The target is a DUF4325 domain-containing protein from Alphaproteobacteria.

Target sequence: MVVRALDHVRQCYSSADGAVINHVLRDAFAQDSKVTLSFDGVVDIPSSFVNAALVPLLDEVSFDWLKSHLAVVDANRQIADMVRRCLGNASRTNAA

Starting antibody Fv, numbered sequentially along each chain: VH: QVQLQESGPGLVKPSQTLSLTCSFSGFSLTTVFINVGWIRQPSGKGLEWLAYILSSGDADYNPSLKSRLTISKDTSKNQVSLKITSVTAADTAVYFCARYRHLAFDYWGQGTLVTVSS VL: DIQMTQSTSSLSASVGDRVTITCRASQRVDDFLAWYQQKPGKAVKLLIYYAFFLRSGVPSRFSGSGSGTDYTLTISSLQQEDFATYFCQQSHGTPLTFGQGTKLEIK

Co-folded model of the target and the binder:
Amino acid sequence: MVVRALDHVRQCYSSADGAVINHVLRDAFAQDSKVTLSFDGVVDIPSSFVNAALVPLLDEVSFDWLKSHLAVVDANRQIADMVRRCLGNASRTNAA
Amino acid sequence: QVQLQESGPGLVKPSQTLSLTCSFSGFSLTTVFINVGWIRQPSGKGLEWLAYILSSGDADYNPSLKSRLTISKDTSKNQVSLKITSVTAADTAVYFCARYRHLAFDYWGQGTLVTVSS
Amino acid sequence: DIQMTQSTSSLSASVGDRVTITCRASQRVDDFLAWYQQKPGKAVKLLIYYAFFLRSGVPSRFSGSGSGTDYTLTISSLQQEDFATYFCQQSHGTPLTFGQGTKLEIK
Repeated sequence: MVVRALDHVRQCYSSADGAVINHVLRDAFAQDSKVTLSFDGVVDIPSSFVNAALVPLLDEVSFDWLKSHLAVVDANRQIADMVRRCLGNASRTNAA
Repeated sequence: QVQLQESGPGLVKPSQTLSLTCSFSGFSLTTVFINVGWIRQPSGKGLEWLAYILSSGDADYNPSLKSRLTISKDTSKNQVSLKITSVTAADTAVYFCARYRHLAFDYWGQGTLVTVSS
Repeated sequence: DIQMTQSTSSLSASVGDRVTITCRASQRVDDFLAWYQQKPGKAVKLLIYYAFFLRSGVPSRFSGSGSGTDYTLTISSLQQEDFATYFCQQSHGTPLTFGQGTKLEIK
């Protein structure tokens, strides 16, 4: 299942924008074991967005599970780095 | 239609184990990110979260009660159970089960009163 | 643990009033906050999740706002059926914690 971020929010900026994407992802995972999140048309994202959209998933699944079931596509370098940083920090905090 | 219903003993003597069952319909615990938790409310007081059990089978407990709590699920029966050992009068409350989804409890049972009294 | 404080335990209002109920967290909760309505003898109802999002089927007169540690539930025009107790709840971290509640009564 593919979730295109800009199909659900006007921009990927606030924690409220992130919460919409988190809601959509959780519903998608309830229907399909693998989900693809596309950032097509998105220029950059702040940590507030990622911390609301993706990080809360780690409260309920492991980082290894998430890496094998969620694919992030159409992400430029800034987006990919922000996603990696926020998920990495949350994963290390849980492990440390 | 999502529904949850609590079942419990009504009256429990001090030092005994309180056993509660949540029976639900309209969803399955095999679905990722759909979970069940227990919340209680002593008379005239606020709500206290006790535990939830994830679709993975992992559980989290309120640390203030963790040594006395056990949550378990039976996915084939659409049931979640909570046990509280060594009860006292402080455990007298209405006990709710609720579905935990989107970081909130979106459907609640009606609650079941449990009184701890000799 | 994150404490949730609703400084007002009871609030009197009339039908048609704009009502604001506040909730303060002891530390940042990053909008991971829900609002619930409880009436005596009834199941608790979720009104708002993620601080701002209205649950499907909840009237549009309910709205959530706030950031960081300070959040509010607003009822823009109070109806007879809105007299109840309202709780906030954080889901930023475990243990999940609730505010003490604010009872909304007929003036």

Every structure and effect described here is computed rather than measured, and rests on how a model rates the interface it predicts.

The first mutant changes H:tyrosine 100 to phenylalanine, and predicted affinity falls. (H: and L: mark the binder's heavy and light chains; target residues have no prefix.) H:Tyr100, in CDR-H3, only grazes Glu60, yet without its hydroxyl the complex is not modelled with confidence. The hydroxyl may suit these polar surroundings, but so faint a contact explains little.

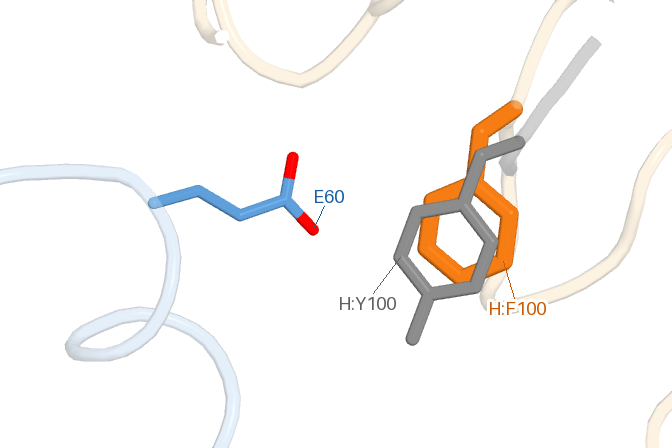
H:tyrosine 100 to phenylalanine near Glu60, with the old side chain in gray, the new one in orange and the target in blue. Throughout, dashed lines are the polar contacts of just the one model drawn; the text goes by what most predictions agree on, which may be fewer bonds.

Changing L:tyrosine 50 to methionine, in CDR-L2, brings a predicted loss. The tyrosine lies against Ala19, Asn22 and His23 on a target helix and hydrogen bonds to Asn22. The mutant has no reliable placement, but methionine offers neither a flat ring nor a hydroxyl, so both packing and bonding probably suffer.

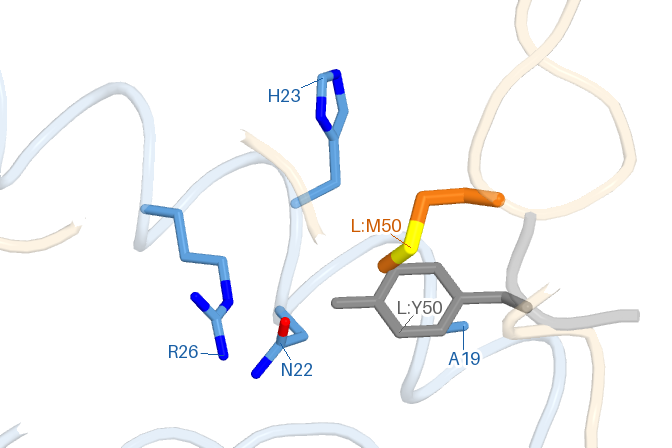
L:tyrosine 50 to methionine, with Ala19, Asn22, His23 and Arg26.

With H:aspartate 60 to arginine, in CDR-H2, predicted affinity rises sharply. The aspartate makes no lasting contact, whereas the longer arginine reaches the backbone of Asp59 and forms a hydrogen bond. Reversing the charge probably helps as well, since Asp59 and Glu60 make this part of the target acidic. This mutant replaces the start as the working design, on which new changes are made and against which they are judged.

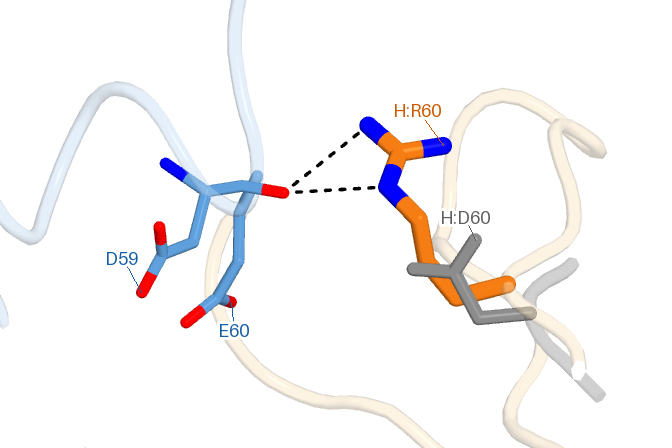
H:aspartate 60 to arginine, beside the target's Asp59 and Glu60.

Changing H:arginine 101 to lysine, in CDR-H3, leaves predicted affinity about level. The arginine forms a salt bridge with Asp27, while the lysine only brushes that residue. A positive charge nearby may be enough, or the bridge may contribute little. The working design keeps its arginine.

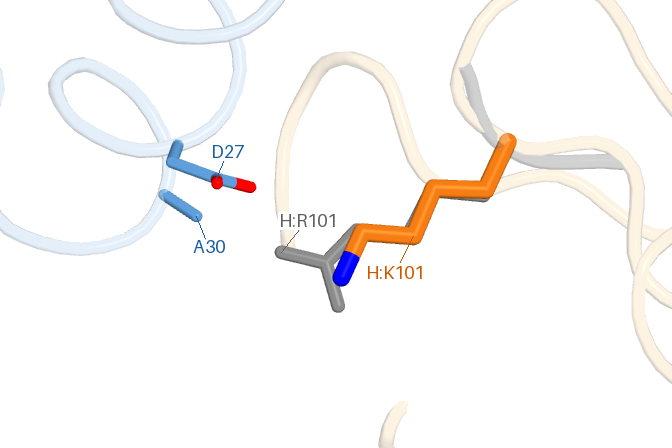
H:arginine 101 to lysine, with Asp27 and Ala30.

The mutant with H:phenylalanine 33 to asparagine ranks far lower. This CDR-H1 ring nestles among Arg26, Phe29, Leu57, Glu60, Val61 and Trp65, a site built from nonpolar groups and flanked by charged ones. No dependable complex is predicted with asparagine, which is probably too small and too polar to fill that space.

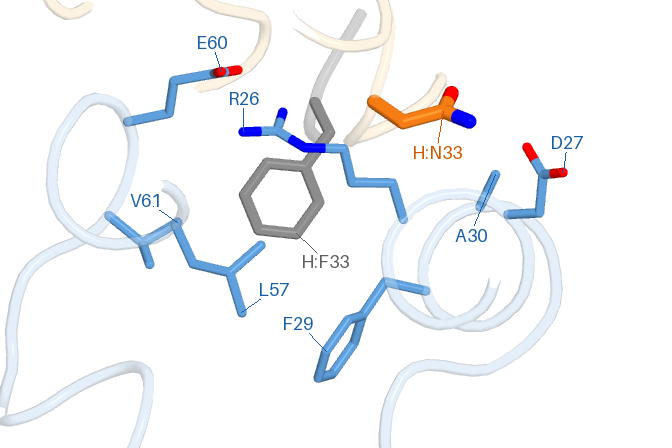
H:phenylalanine 33 to asparagine, laid onto the working design's pose among Arg26, Phe29, Leu57, Glu60 and Val61.

A change of H:tyrosine 100 to serine produces a large predicted loss. The light touch on Glu60 disappears, and on the other chain L:Phe32 loses its packing against Ala52. Taken with the phenylalanine mutant, this suggests that the whole tyrosine, ring and hydroxyl, helps hold the binding loops in shape. A residue can matter while scarcely meeting the target.

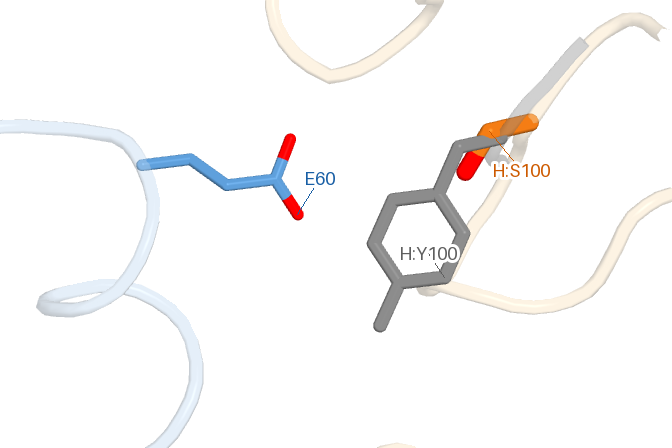
H:tyrosine 100 to serine, next to Glu60.

Predicted affinity decreases steeply on changing H:leucine 54 to tyrosine, in CDR-H2. The leucine rests on Glu60. The tyrosine keeps that contact, adds packing against Asp59 and hydrogen bonds to the Asp59 backbone. These contacts do not explain the loss, though the larger ring may crowd a region where H:Arg60 also reaches Asp59.

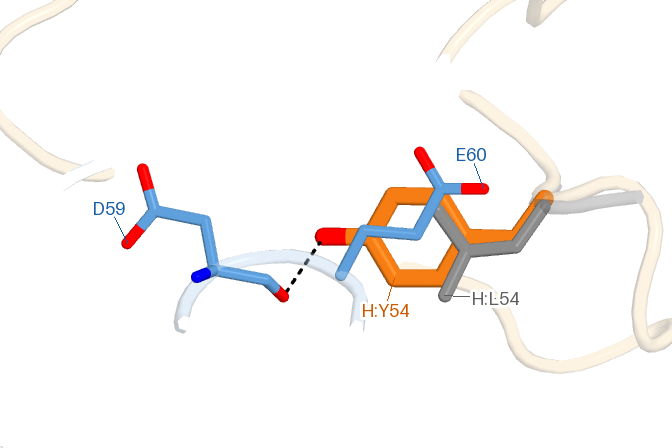
H:leucine 54 to tyrosine, with Asp59 and Glu60.

Changing H:phenylalanine 33 to glutamate makes predicted affinity fall a long way. The ring's broad packing gives way to a complex too uncertain to interpret. A carboxylate here would have to shed water to sit against Phe29, Leu57 and Trp65, and it would probably be repelled by Glu60.

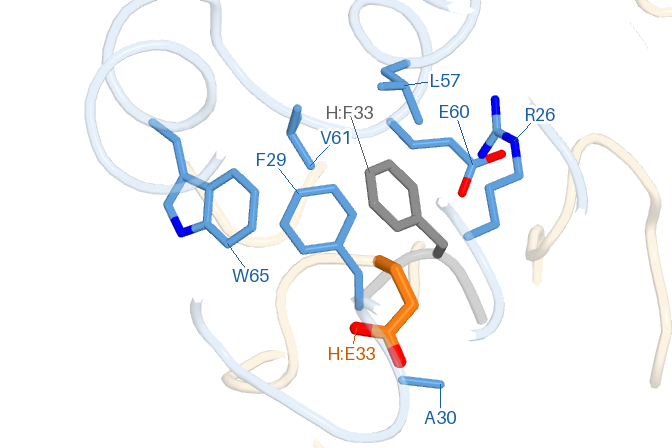
H:phenylalanine 33 to glutamate, surrounded by Arg26, Phe29, Leu57, Glu60, Val61 and Trp65.

At the same position, H:phenylalanine 33 to isoleucine ranks far lower, and again the model settles on no trustworthy arrangement. Isoleucine is nonpolar, so hydrophobicity alone appears insufficient. Asparagine, glutamate and isoleucine all lack the size and flat face of the ring, which is the likeliest common reason for their losses.

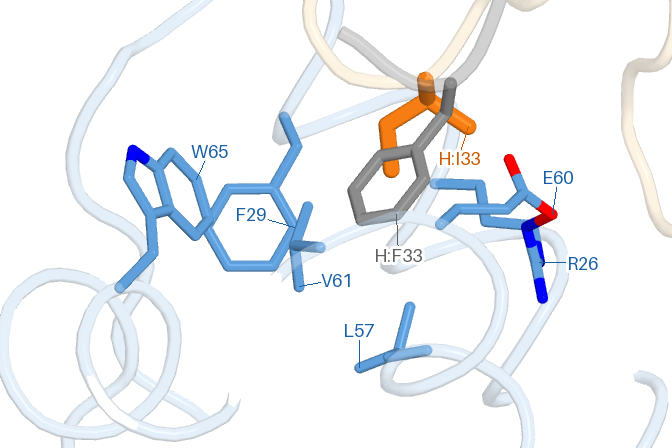
H:phenylalanine 33 to isoleucine, with Arg26, Phe29, Leu57, Glu60, Val61 and Trp65.

Next door in CDR-H1, H:valine 32 to phenylalanine gives a large predicted loss. In the working design the valine lies against Phe29 and Trp65, but the phenylalanine retains only Trp65. The ring seems too big for the niche that the short, branched valine occupies.

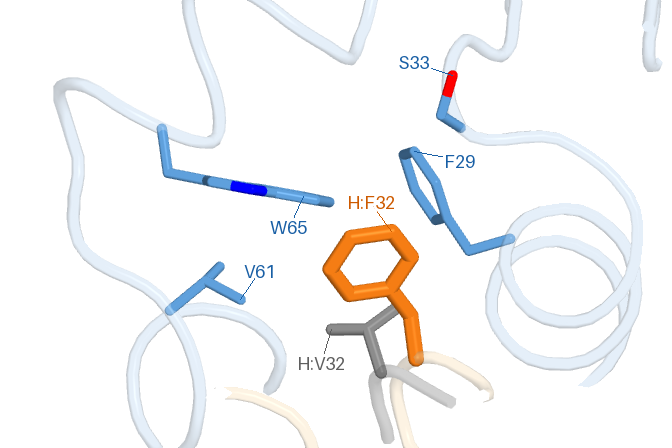
H:valine 32 to phenylalanine, near Phe29, Ser33, Val61 and Trp65.

For H:tyrosine 52 to lysine, in CDR-H2, predicted affinity falls sharply. The tyrosine just skims Asp59 and Glu60, while the lysine packs against Asp59 and forms a salt bridge with it. H:Tyr100 also gains packing and a hydrogen bond with Asp59, and H:Leu54 reaches Val61. However, CDR-H1 loses the contacts of H:Thr31 with Ala30, H:Val32 with Phe29 and H:Phe33 with Arg26. The new charge pair may draw the binder toward Asp59 at the expense of more valuable packing.

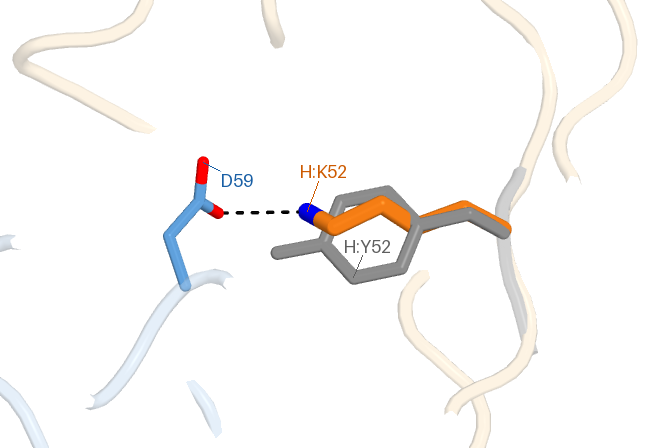
H:tyrosine 52 to lysine beside Asp59, with the earlier binder laid onto the mutant's pose.

The mutant carrying H:valine 32 to leucine ranks much lower. Leucine still meets Phe29 and Trp65, but the neighbouring H:Phe33 loses its own contact with Trp65. Both larger residues tried here fare badly, which suggests that extra bulk disturbs the close fit of CDR-H1.

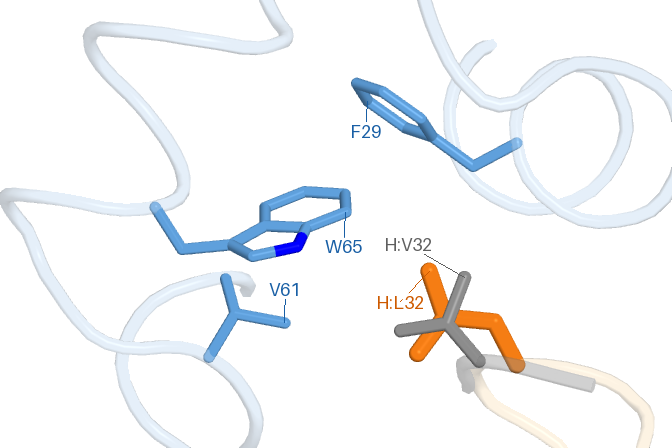
H:valine 32 to leucine, with Phe29, Val61 and Trp65.

Changing H:asparagine 35 to lysine, in CDR-H1, greatly decreases predicted affinity. The asparagine hydrogen bonds to Glu60, and the mutant cannot be placed with any certainty. Although lysine complements the charge of Glu60, it is probably too long for a position where a short amide already reaches its partner.

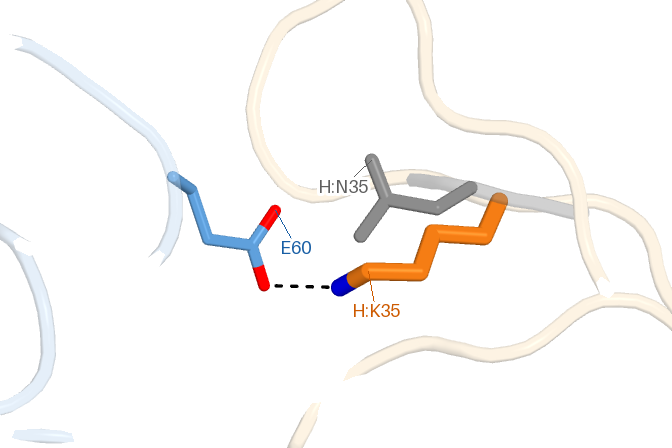
H:asparagine 35 to lysine, next to Glu60.

With L:phenylalanine 32 to alanine, in CDR-L1, predicted affinity increases. The ring lies against Ala52 and Pro56, whereas the alanine has no persistent contact, so the contacts do not account for the gain. Perhaps removing the ring lets the rest of the interface settle more easily. L:Ala32 joins H:Arg60 in the working design.

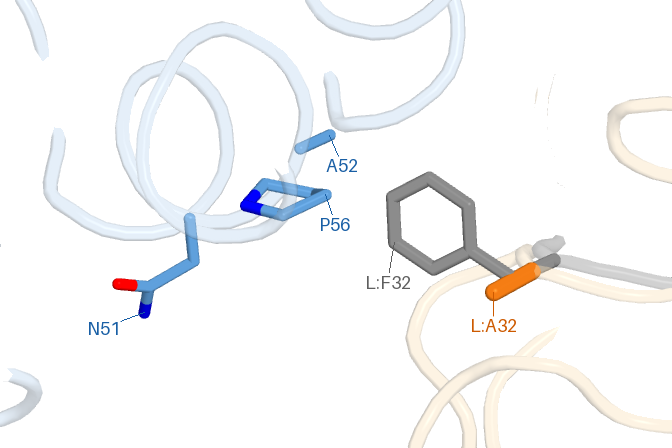
L:phenylalanine 32 to alanine, with Asn51, Ala52 and Pro56.

In CDR-L2, L:phenylalanine 52 to glutamate causes a large predicted loss. The phenylalanine covers Ala16, and the mutant's binding geometry is uncertain. This stretch of helix presents the methyl groups of Ala16 and Ala19, which would offer a carboxylate little in return for the water it gives up.

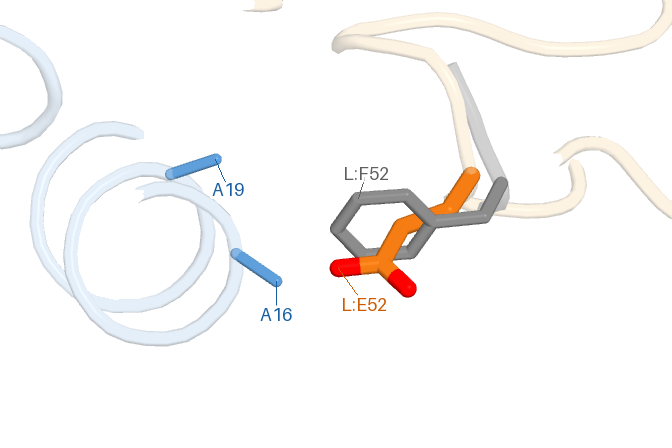
L:phenylalanine 52 to glutamate, beside Ala16 and Ala19.

Changing the adjacent L:phenylalanine 53 to methionine yields a predicted gain. In the working design the ring touches Ala19, Val20 and His23, and methionine keeps Val20 and His23. Meanwhile L:Phe52 picks up Ala19, L:Tyr50 adds a hydrogen bond to the His23 backbone, and L:Asp31 packs against Ser15. The flexible, still nonpolar side chain seems to let its neighbours sit closer to the helix. L:Met53 is carried forward.

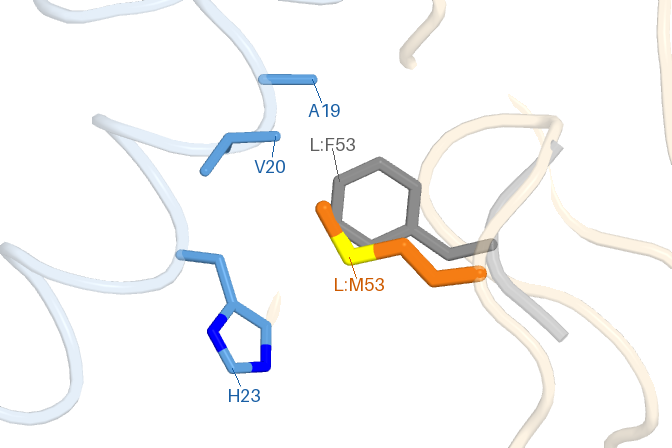
L:phenylalanine 53 to methionine, with Ala19, Val20 and His23.

With H:leucine 54 to isoleucine, predicted affinity is essentially unchanged. Both isomers rest on Glu60. Set beside the tyrosine mutant, this suggests that the position tolerates different branching provided the side chain stays aliphatic and moderate in size. The working design keeps leucine.

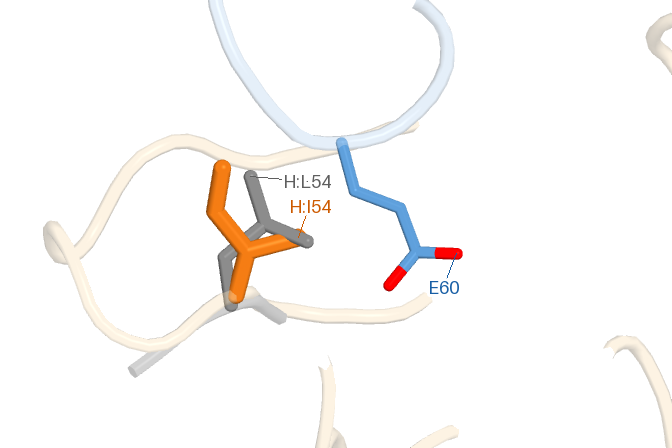
H:leucine 54 to isoleucine, next to Glu60.

The best design overall combines H:aspartate 60 to arginine, L:phenylalanine 32 to alanine and L:phenylalanine 53 to methionine. It ranks far higher than the start, and its interface is predicted with confidence.

Final sequence: VH: QVQLQESGPGLVKPSQTLSLTCSFSGFSLTTVFINVGWIRQPSGKGLEWLAYILSSGDARYNPSLKSRLTISKDTSKNQVSLKITSVTAADTAVYFCARYRHLAFDYWGQGTLVTVSS VL: DIQMTQSTSSLSASVGDRVTITCRASQRVDDALAWYQQKPGKAVKLLIYYAFMLRSGVPSRFSGSGSGTDYTLTISSLQQEDFATYFCQQSHGTPLTFGQGTKLEIK

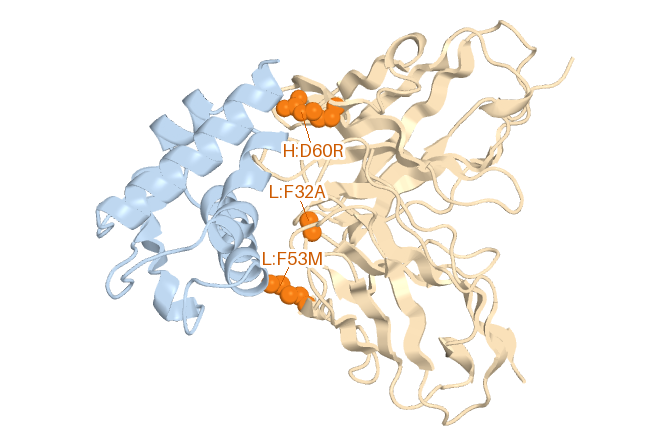
The whole final complex, with the target in pale blue, the binder in pale orange and the side chains that differ from the start as orange spheres.

Against this target, the predictions favor a closely fitted CDR-H1. Its centre is the aromatic H:Phe33, set among Phe29, Leu57, Val61 and Trp65, with the small H:Val32 beside it. Around the acidic Asp59 and Glu60, they favor the long, positive H:Arg60, the short hydrogen-bonding H:Asn35, and H:Leu54 or its isomer. H:Tyr52 and H:Tyr100 are best retained despite their slight contacts. In CDR-H3, H:His102 and H:Leu103 lie against Arg26 but are untested, and lysine serves about as well as H:Arg101 near Asp27.

On the light chain, the predictions favor covering the helix from Ser15 to His23 with the ring and hydroxyl of L:Tyr50, the nonpolar L:Phe52 and the pliable L:Met53. Opposite Ala52 and Pro56, the small L:Ala32 ranks above a ring.

The changes to avoid are taking the ring from H:Phe33, enlarging H:Val32 or H:Leu54, and putting a carboxylate against nonpolar surface. Positive charge near the acidic patch also needs careful placement, since lysine in place of H:Asn35 or H:Tyr52 brings a large predicted loss. A new contact appears to be worth having only when the existing packing survives it.